The target was a glutaredoxin domain-containing protein.

Target sequence: MIKVYTTEGCPWCTKAKTYLKTKGIVFQELNIEKDEKARDEMVRKSNQRGVPVLDIDGSIIIGFNKPAIDEAINL

Starting minibinder: SNNYEDFMNASEEEQKKWLIKRAKEIDPRYAEKLEEAFRAMEDASDDDRRELILLALWLLQKYPNDAEKFEEKIKEYLKEKQ

Computed backbone of the complex, before any changes:
């Protein structure tokens, strides 16, 4: 399961989502402004409040970090 | 798991200092490789320098007991950016 924690109007979030879509990867987007449980979950997992955060099968990646994403999805 | 809020809000120079200090606490080889990487990317774009910082943060968490793997991943990253 892949989750991406986002807010509206977040350029780095858009880059992260676009990168995953380009790779054909299905993910659940969780808007932390609209979903308080998702926000609390993101903060618990990443120990910080900024977006994007990616949870790739339990590997927590802070920010848009292509090499970390590639390794987590095993490319 | 550490509190990364202060790190994420810090300047690029403060982030690099934090990473080097953290790396030295784990193993001097991590710090030596990071210093090399930061020097190699000094003139890179803002986006690439930010990516290296985020990669280093993630690798220190991912491979805290495997300096050879850490060095390998940093080396691969630098090679890709040439």
């Amino acid at each position: 399961m892949i989750k991406v924690y986002t807010t509206e109007g977040c350029p780095w979030c858009t880059k992260a989502k676009t990168y995953l879509k380009t790779k054909g990867i299905v993910f659940q987007e969780l808007n932390i402004e609209k979903d308080e449980k998702a926000r609390d979950e993101m903060v618990r997992k990443s120990n910080q409040r900024g977006v994007p955060v990616l949870d790739i099968d339990g590997s927590i990646i802070i920010g848009f970090n292509k090499p970390a994403i590639d390794e987590a999805i095993n490319l | 798991s550490n509190n990364y809020e202060d790190f994420m809000n810090a300047s690029e120079e403060e982030q690099k200092k934090w990473l080097i200090k953290r790396a030295k606490e784990i193993d001097p080889r991590y710090a030596e490789k990071l210093e090399e990487a930061f020097r190699a990317m000094e003139d890179a774009s803002d986006d690439d320098r930010r990516e290296l910082i985020l990669l280093a943060l993630w690798l220190l968490q991912k491979y805290p007991n495997d300096a050879e793997k850490f060095e390998e991943k940093i080396k691969e990253y630098l090679k890709e950016k040439q």

Every structure and binding outcome here was computed, and none was measured.

We began with S1N+M8N. The binder's Ser1 only grazed the target's Asn47, while Met8, in the first helix, rested against the target's Gln48 and Ile62. Predicted binding was essentially unchanged, so the starting design remained the template. Asn1 made no lasting contact, but Asn8 touched Gly50 and Ile62 and hydrogen-bonded to the target's Val51 backbone. Such gains may have offset the hydrogen bonds lost at the target's Asn47 and Arg49.

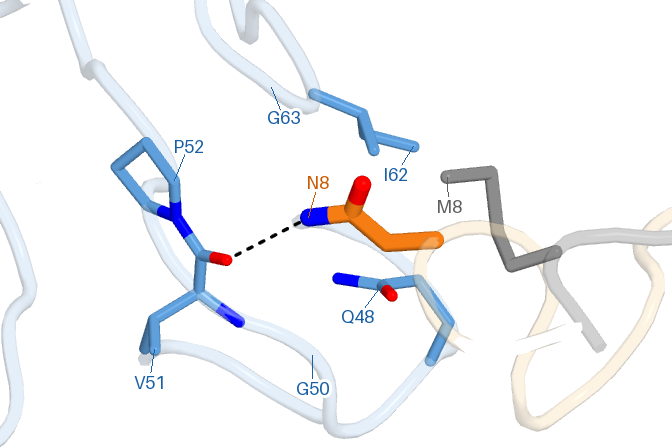
M8N near the target's Gln48, Val51 and Ile62, with the old side chain gray, the new one orange and target residues blue. Throughout, dashed lines are the polar contacts of just the one model drawn; the text goes by what most predictions agree on, which may be fewer bonds.

Y63F+K73R changed two partners of the target's Glu71: a hydrogen bond from Tyr63, in a binder loop, and a salt bridge from Lys73, in the fifth helix. The pair was predicted to impair binding severely, and no reliable complex emerged. Phenylalanine lacks the bonding hydroxyl and arginine presents its charge differently, but neither could be blamed individually.

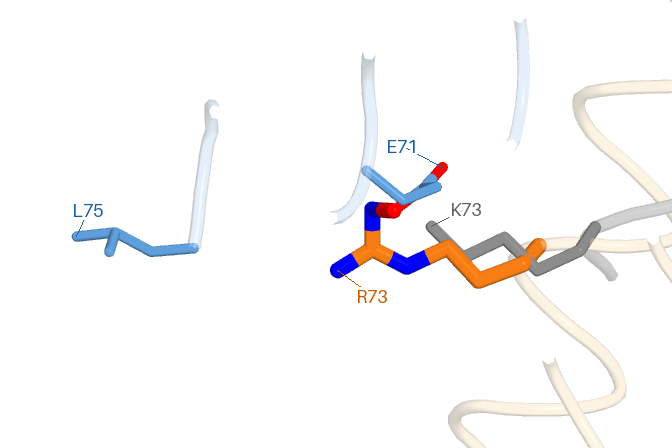
K73R beside the target's Glu71 and Leu75.

Next came E5L+R50K. The binder's Glu5 lay against the target's Gln48 and Arg49, holding the latter by a salt bridge and a backbone hydrogen bond. Arg50, in the binder's fourth helix, leaned on the target's Trp12. This mutant was predicted to impair binding. Lys50 still reached Trp12, but Leu5 merely brushed Gln48, and the binder's backbone bonds to Asn47 vanished. Losing Glu5's polar interactions plausibly loosened that end, though the lysine may have contributed.

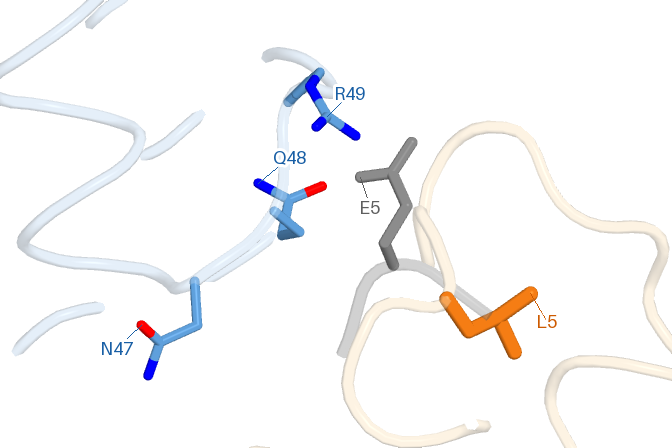
E5L beside the target's Asn47, Gln48 and Arg49.

R50A changed only the arginine lying against the target's Trp12. The prediction was a drastic loss of binding, with no dependable placement of the binder. This single substitution showed that Arg50 mattered, probably because a long, positively charged side chain suits the face of an aromatic ring, which alanine cannot reach.

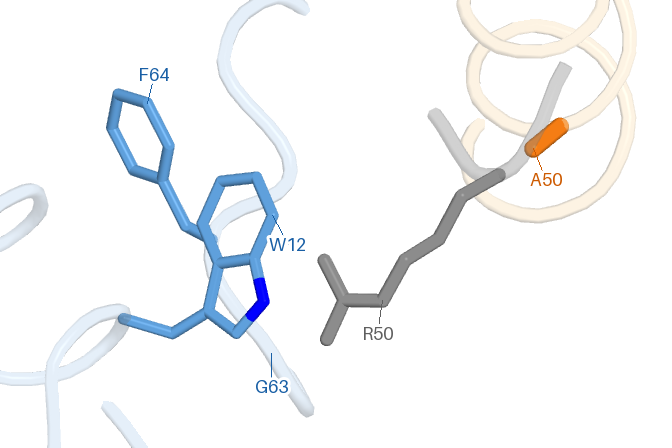
R50A with the target's Trp12, Gly63 and Phe64.

R50W+W58M replaced that arginine again, along with Trp58, which sat farther along the same helix against the target's Ile61, Ala68 and Glu71. Binding was predicted to be greatly impaired, and the complex could not be modelled with confidence. A bulky ring may be no substitute for arginine, although the simultaneous loss of the ring at 58 left the cause open.

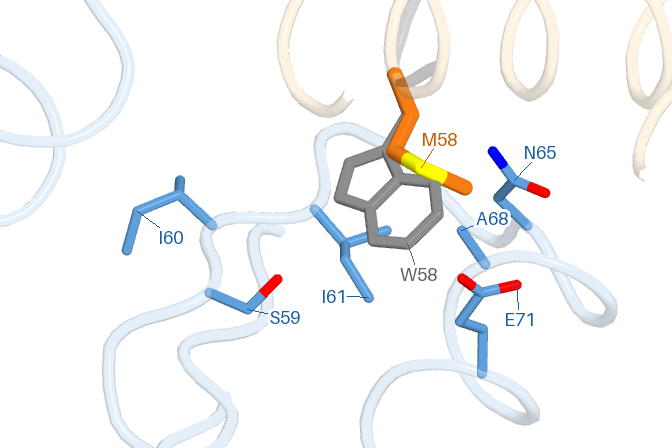
W58M laid onto the template's pose, near the target's Ile61, Ala68 and Glu71.

W58Y+A67P paired another change to that tryptophan with one at Ala67, a fifth-helix residue with no steady target contact. The combination was predicted to improve binding and became the template. Tyr58 kept all three of tryptophan's partners and added a hydrogen bond to the target's Glu71, while the binder's Asp47 lost its hold on Trp12 and Lys15. A ring tipped with a hydroxyl seemed suited to this partly greasy, partly charged patch, but Pro67, though also out of contact, could have helped by stiffening the binder.

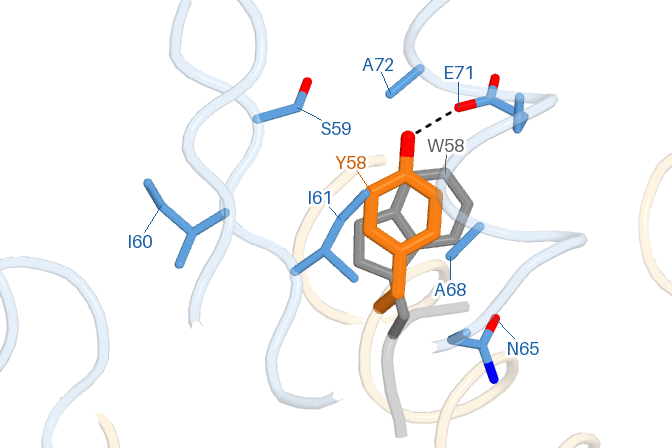
W58Y among the target's Ile61, Ala68 and Glu71.

Then came Y4H+L55A. The binder's Tyr4 shared a backbone hydrogen bond with the target's Asn47 and nestled against Asn47, Gln48 and Ile62; Leu55, in the fourth helix, covered the target's Pro67 and Ala68. Together the substitutions were predicted to impair binding sharply, leaving no trustworthy pose. Both shrank a side chain, so lost nonpolar surface was a likely cause.

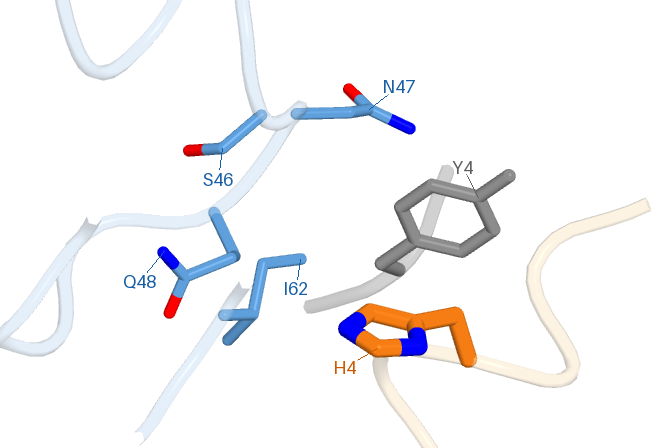
Y4H near the target's Asn47, Gln48 and Ile62.

L55W, by itself, enlarged the residue over the target's Pro67 and Ala68. It was predicted to improve binding and was carried forward. Trp55 kept both partners, and the neighboring Leu54 regained contact with the target's Gly63 and a backbone hydrogen bond to Asn65, though a few other contacts lapsed. Aromatic rings pair well with proline, and the broad indole probably covered this spot more fully.

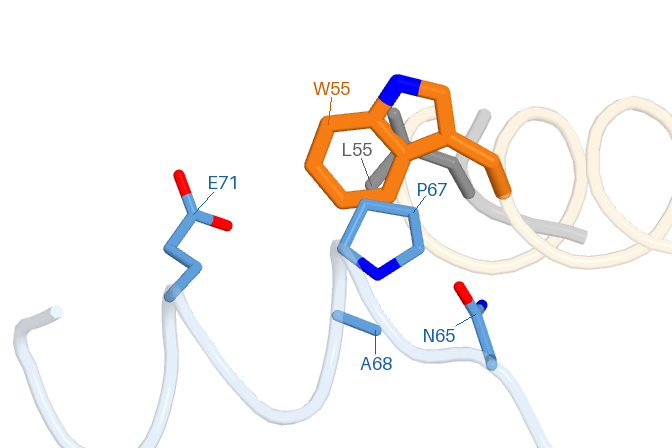
L55W beside the target's Pro67 and Ala68.

In R50L+K62P, the binder's Trp12 partner changed together with Lys62, which scarcely touched the target's Glu71 from the end of the fourth helix. A steep fall in binding was predicted, with no convincing complex. Leucine lacks arginine's reach and charge, and proline may also have distorted the helix.

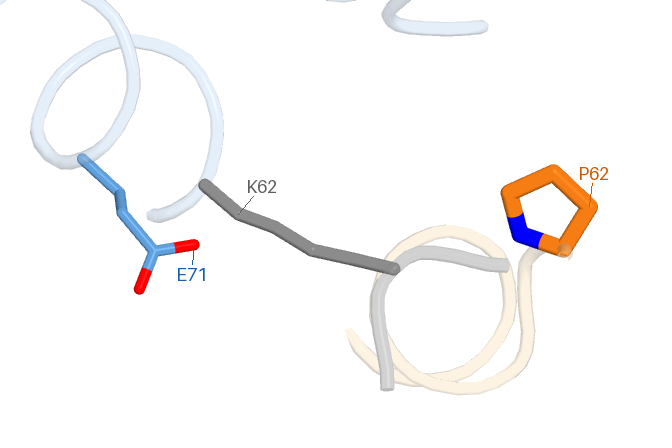
K62P laid onto the template's pose, beside the target's Glu71.

D47L+K73A removed two binder charges. Asp47, in the fourth helix, now only skimmed the target's Trp12 and Lys15, while Lys73 still formed its salt bridge with Glu71. Here the substitutions were predicted to impair binding. Leu47 settled against Trp12, but Ala73 lost touch with the target, suggesting that the new nonpolar contact did not repay the missing charges.

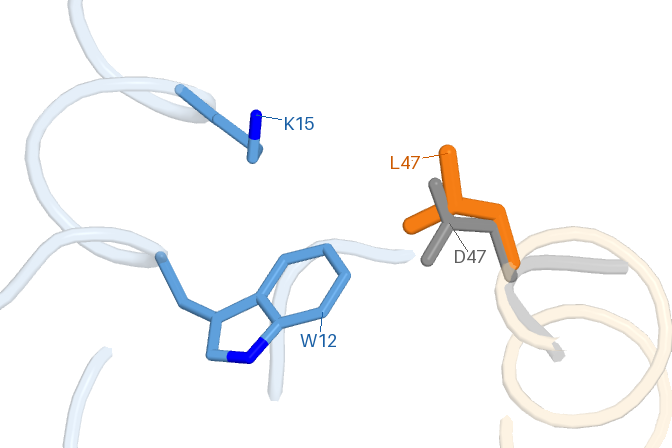
D47L beside the target's Trp12 and Lys15.

N2D+Q61R involved two lightly engaged binder residues. Asn2, in the opening loop, had no steady contact in this template, and Gln61, in the fourth helix, grazed the target's Ile60 and Ile62. Predicted binding improved, making this the new template. Asp2 formed a backbone hydrogen bond with Asn47, and Arg61 bonded to the backbone of Ile60. The binder's Tyr4 and Glu5 also recovered their hydrogen bonds to Asn47 and Arg49. Arginine's reach and a better-seated first helix could each explain the gain.

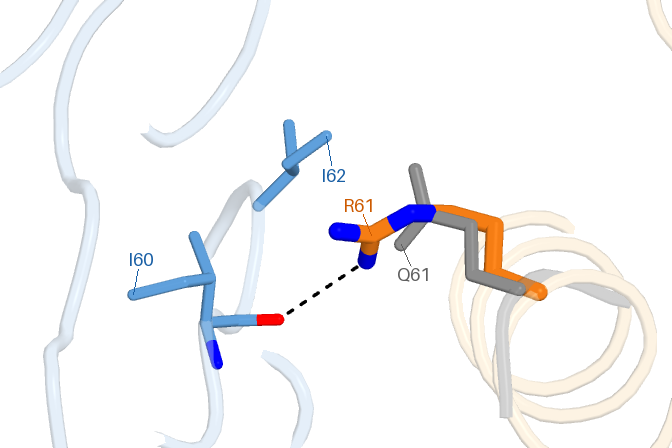
Q61R beside the target's Ile60 and Ile62.

R50N+K73F altered the binder's contacts with both Trp12 and Glu71. This mutant was predicted to impair binding heavily. Asn50 had no stable partner, Phe73 hardly met Glu71, and the binder's Tyr4 slipped off the target's Ile62. Asparagine was presumably too short for the ring, and phenylalanine could not form a salt bridge.

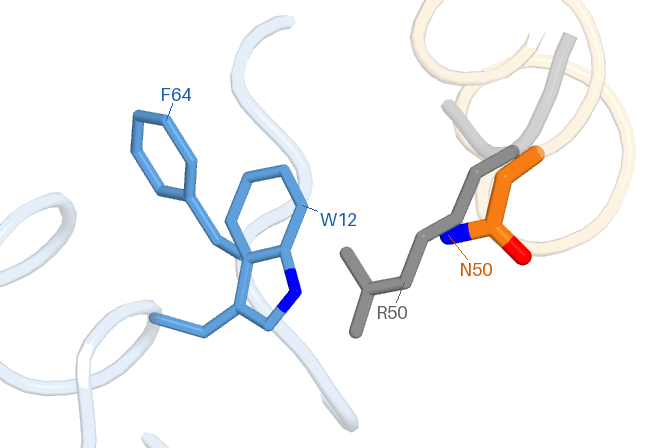
R50N with the target's Trp12 and Phe64.

R50L+W55R took arginine away from the target's Trp12 and tryptophan away from its Pro67 and Ala68. Modelled binding deteriorated badly, and the binder found no well-defined position. Losing Arg50 might have sufficed, but a charge over that nonpolar patch was probably unhelpful too.

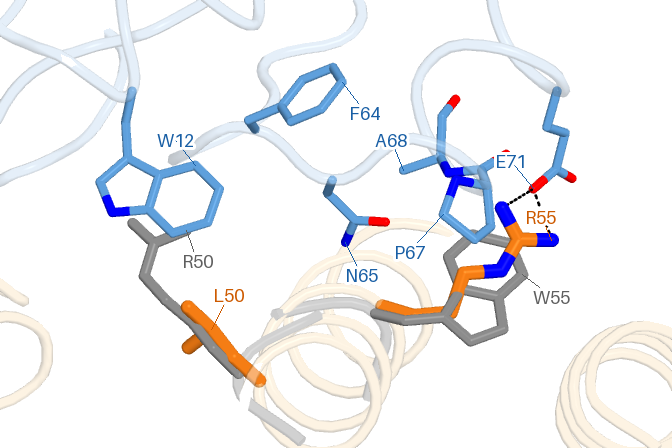
R50L+W55R near the target's Trp12, Pro67 and Ala68.

D2H+E51K changed Asp2, with its backbone bond to the target's Asn47, and Glu51, which lay against the target's Lys66 and Pro67 from the fourth helix. The two were predicted to impair binding by a wide margin. Neither new residue held a contact, and the first helix lost its hydrogen bonds to Asn47 and Arg49. Lys51 may have been repelled by Lys66, though His2 could have shared responsibility.

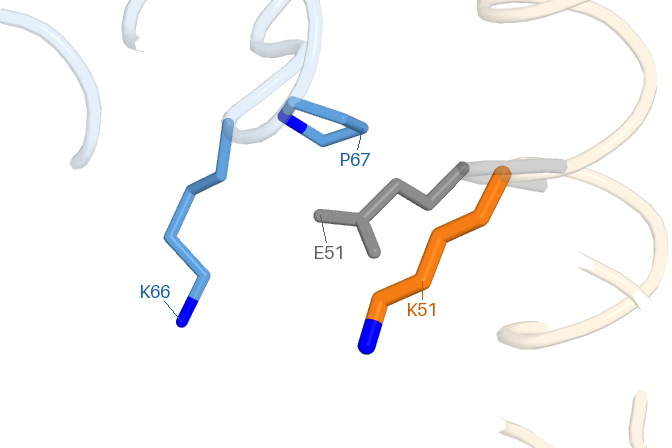
E51K beside the target's Lys66 and Pro67.

Y4H+Y63M replaced two binder tyrosines, the first engaged with the target's Asn47, Gln48 and Ile62, the second touching and hydrogen-bonding to Glu71. Binding was predicted to stay about level, and the template was retained. His4 barely reached Asn47 and Met63 lost Glu71, but new contacts, including a bond from the binder's Arg61 to the target's Lys45 backbone, may have compensated. This tolerance cast suspicion on L55A in the earlier Y4H mutant, although the templates differed. It also suggested that losing the Tyr63 hydroxyl did not fully explain the Y63F+K73R result.

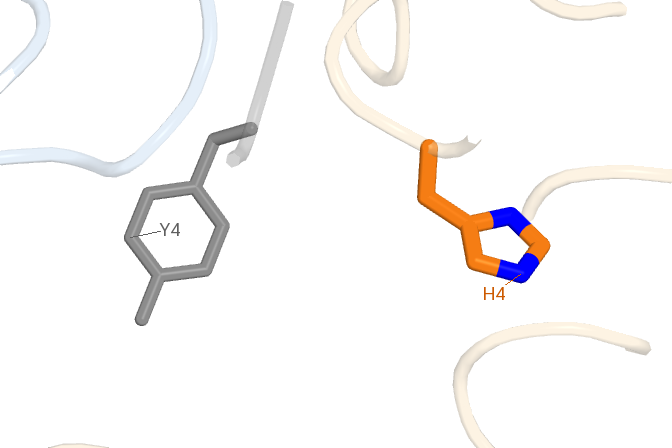
Y4H with the old binder laid onto the new pose, and no target residue close enough to draw.

Y30M+E72K changed residues in the binder's third and fifth helices, neither in steady contact with the target. The pair was predicted to improve binding and was kept. Met30 and Lys72 made no lasting contacts either, so the interface did not explain the gain; an effect on the binder's own fold or charge was possible.

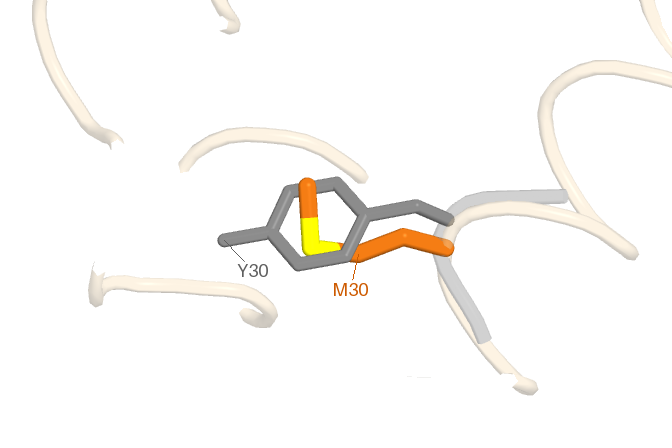
Y30M, with no target residue close enough to draw.

That mutant was the best design overall. It carried N2D+Y30M+L55W+Y58's parent substitution W58Y+Q61R+A67P+E72K, and was predicted to bind far better than the starting design, with a confidently modelled interface.

Final minibinder: SDNYEDFMNASEEEQKKWLIKRAKEIDPRMAEKLEEAFRAMEDASDDDRRELILWALYLLRKYPNDPEKFEKKIKEYLKEKQ

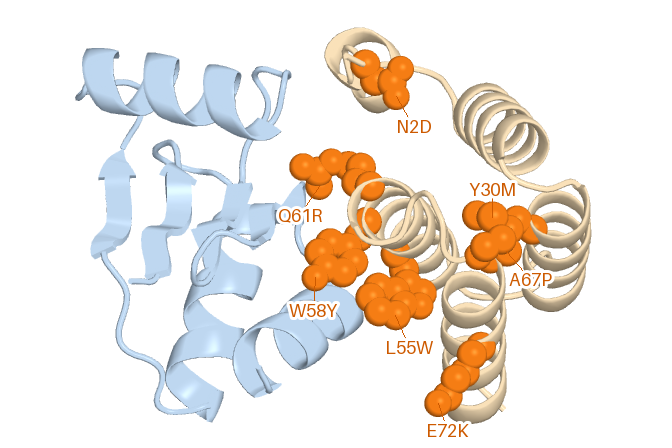
The final complex, with the target pale blue, the binder pale orange and side chains that differ from the start as orange spheres.

What did this target want? Above all, the predictions favored a fourth helix with arginine at 50 against the target's Trp12 and a large aromatic at 55 over Pro67 and Ala68, the two preferences isolated by single substitutions. Every mutant lacking Arg50 fared worse, the one with lysine least so. Along that helix, the best design also placed Glu51 by the target's Lys66, Leu54 on Gly63 and Asn65, Tyr58 on Ile61 and Ala68, and Arg61 at the Ile60 backbone. Tyr58's hydrogen bond to Glu71 did not persist in the final model.

Evidence from paired substitutions favored lysine at 73 for the target's Glu71, and acidic residues at 2 and 5 beside the loop from Asn47 to Arg49. The binder's Tyr4, Met8 and Tyr63 made contacts but appeared more replaceable. The predictions argued against shortening or neutralizing residue 50 and, less certainly, against a small or charged residue at 55, a positive charge at 51, or giving up the salt bridge at 73.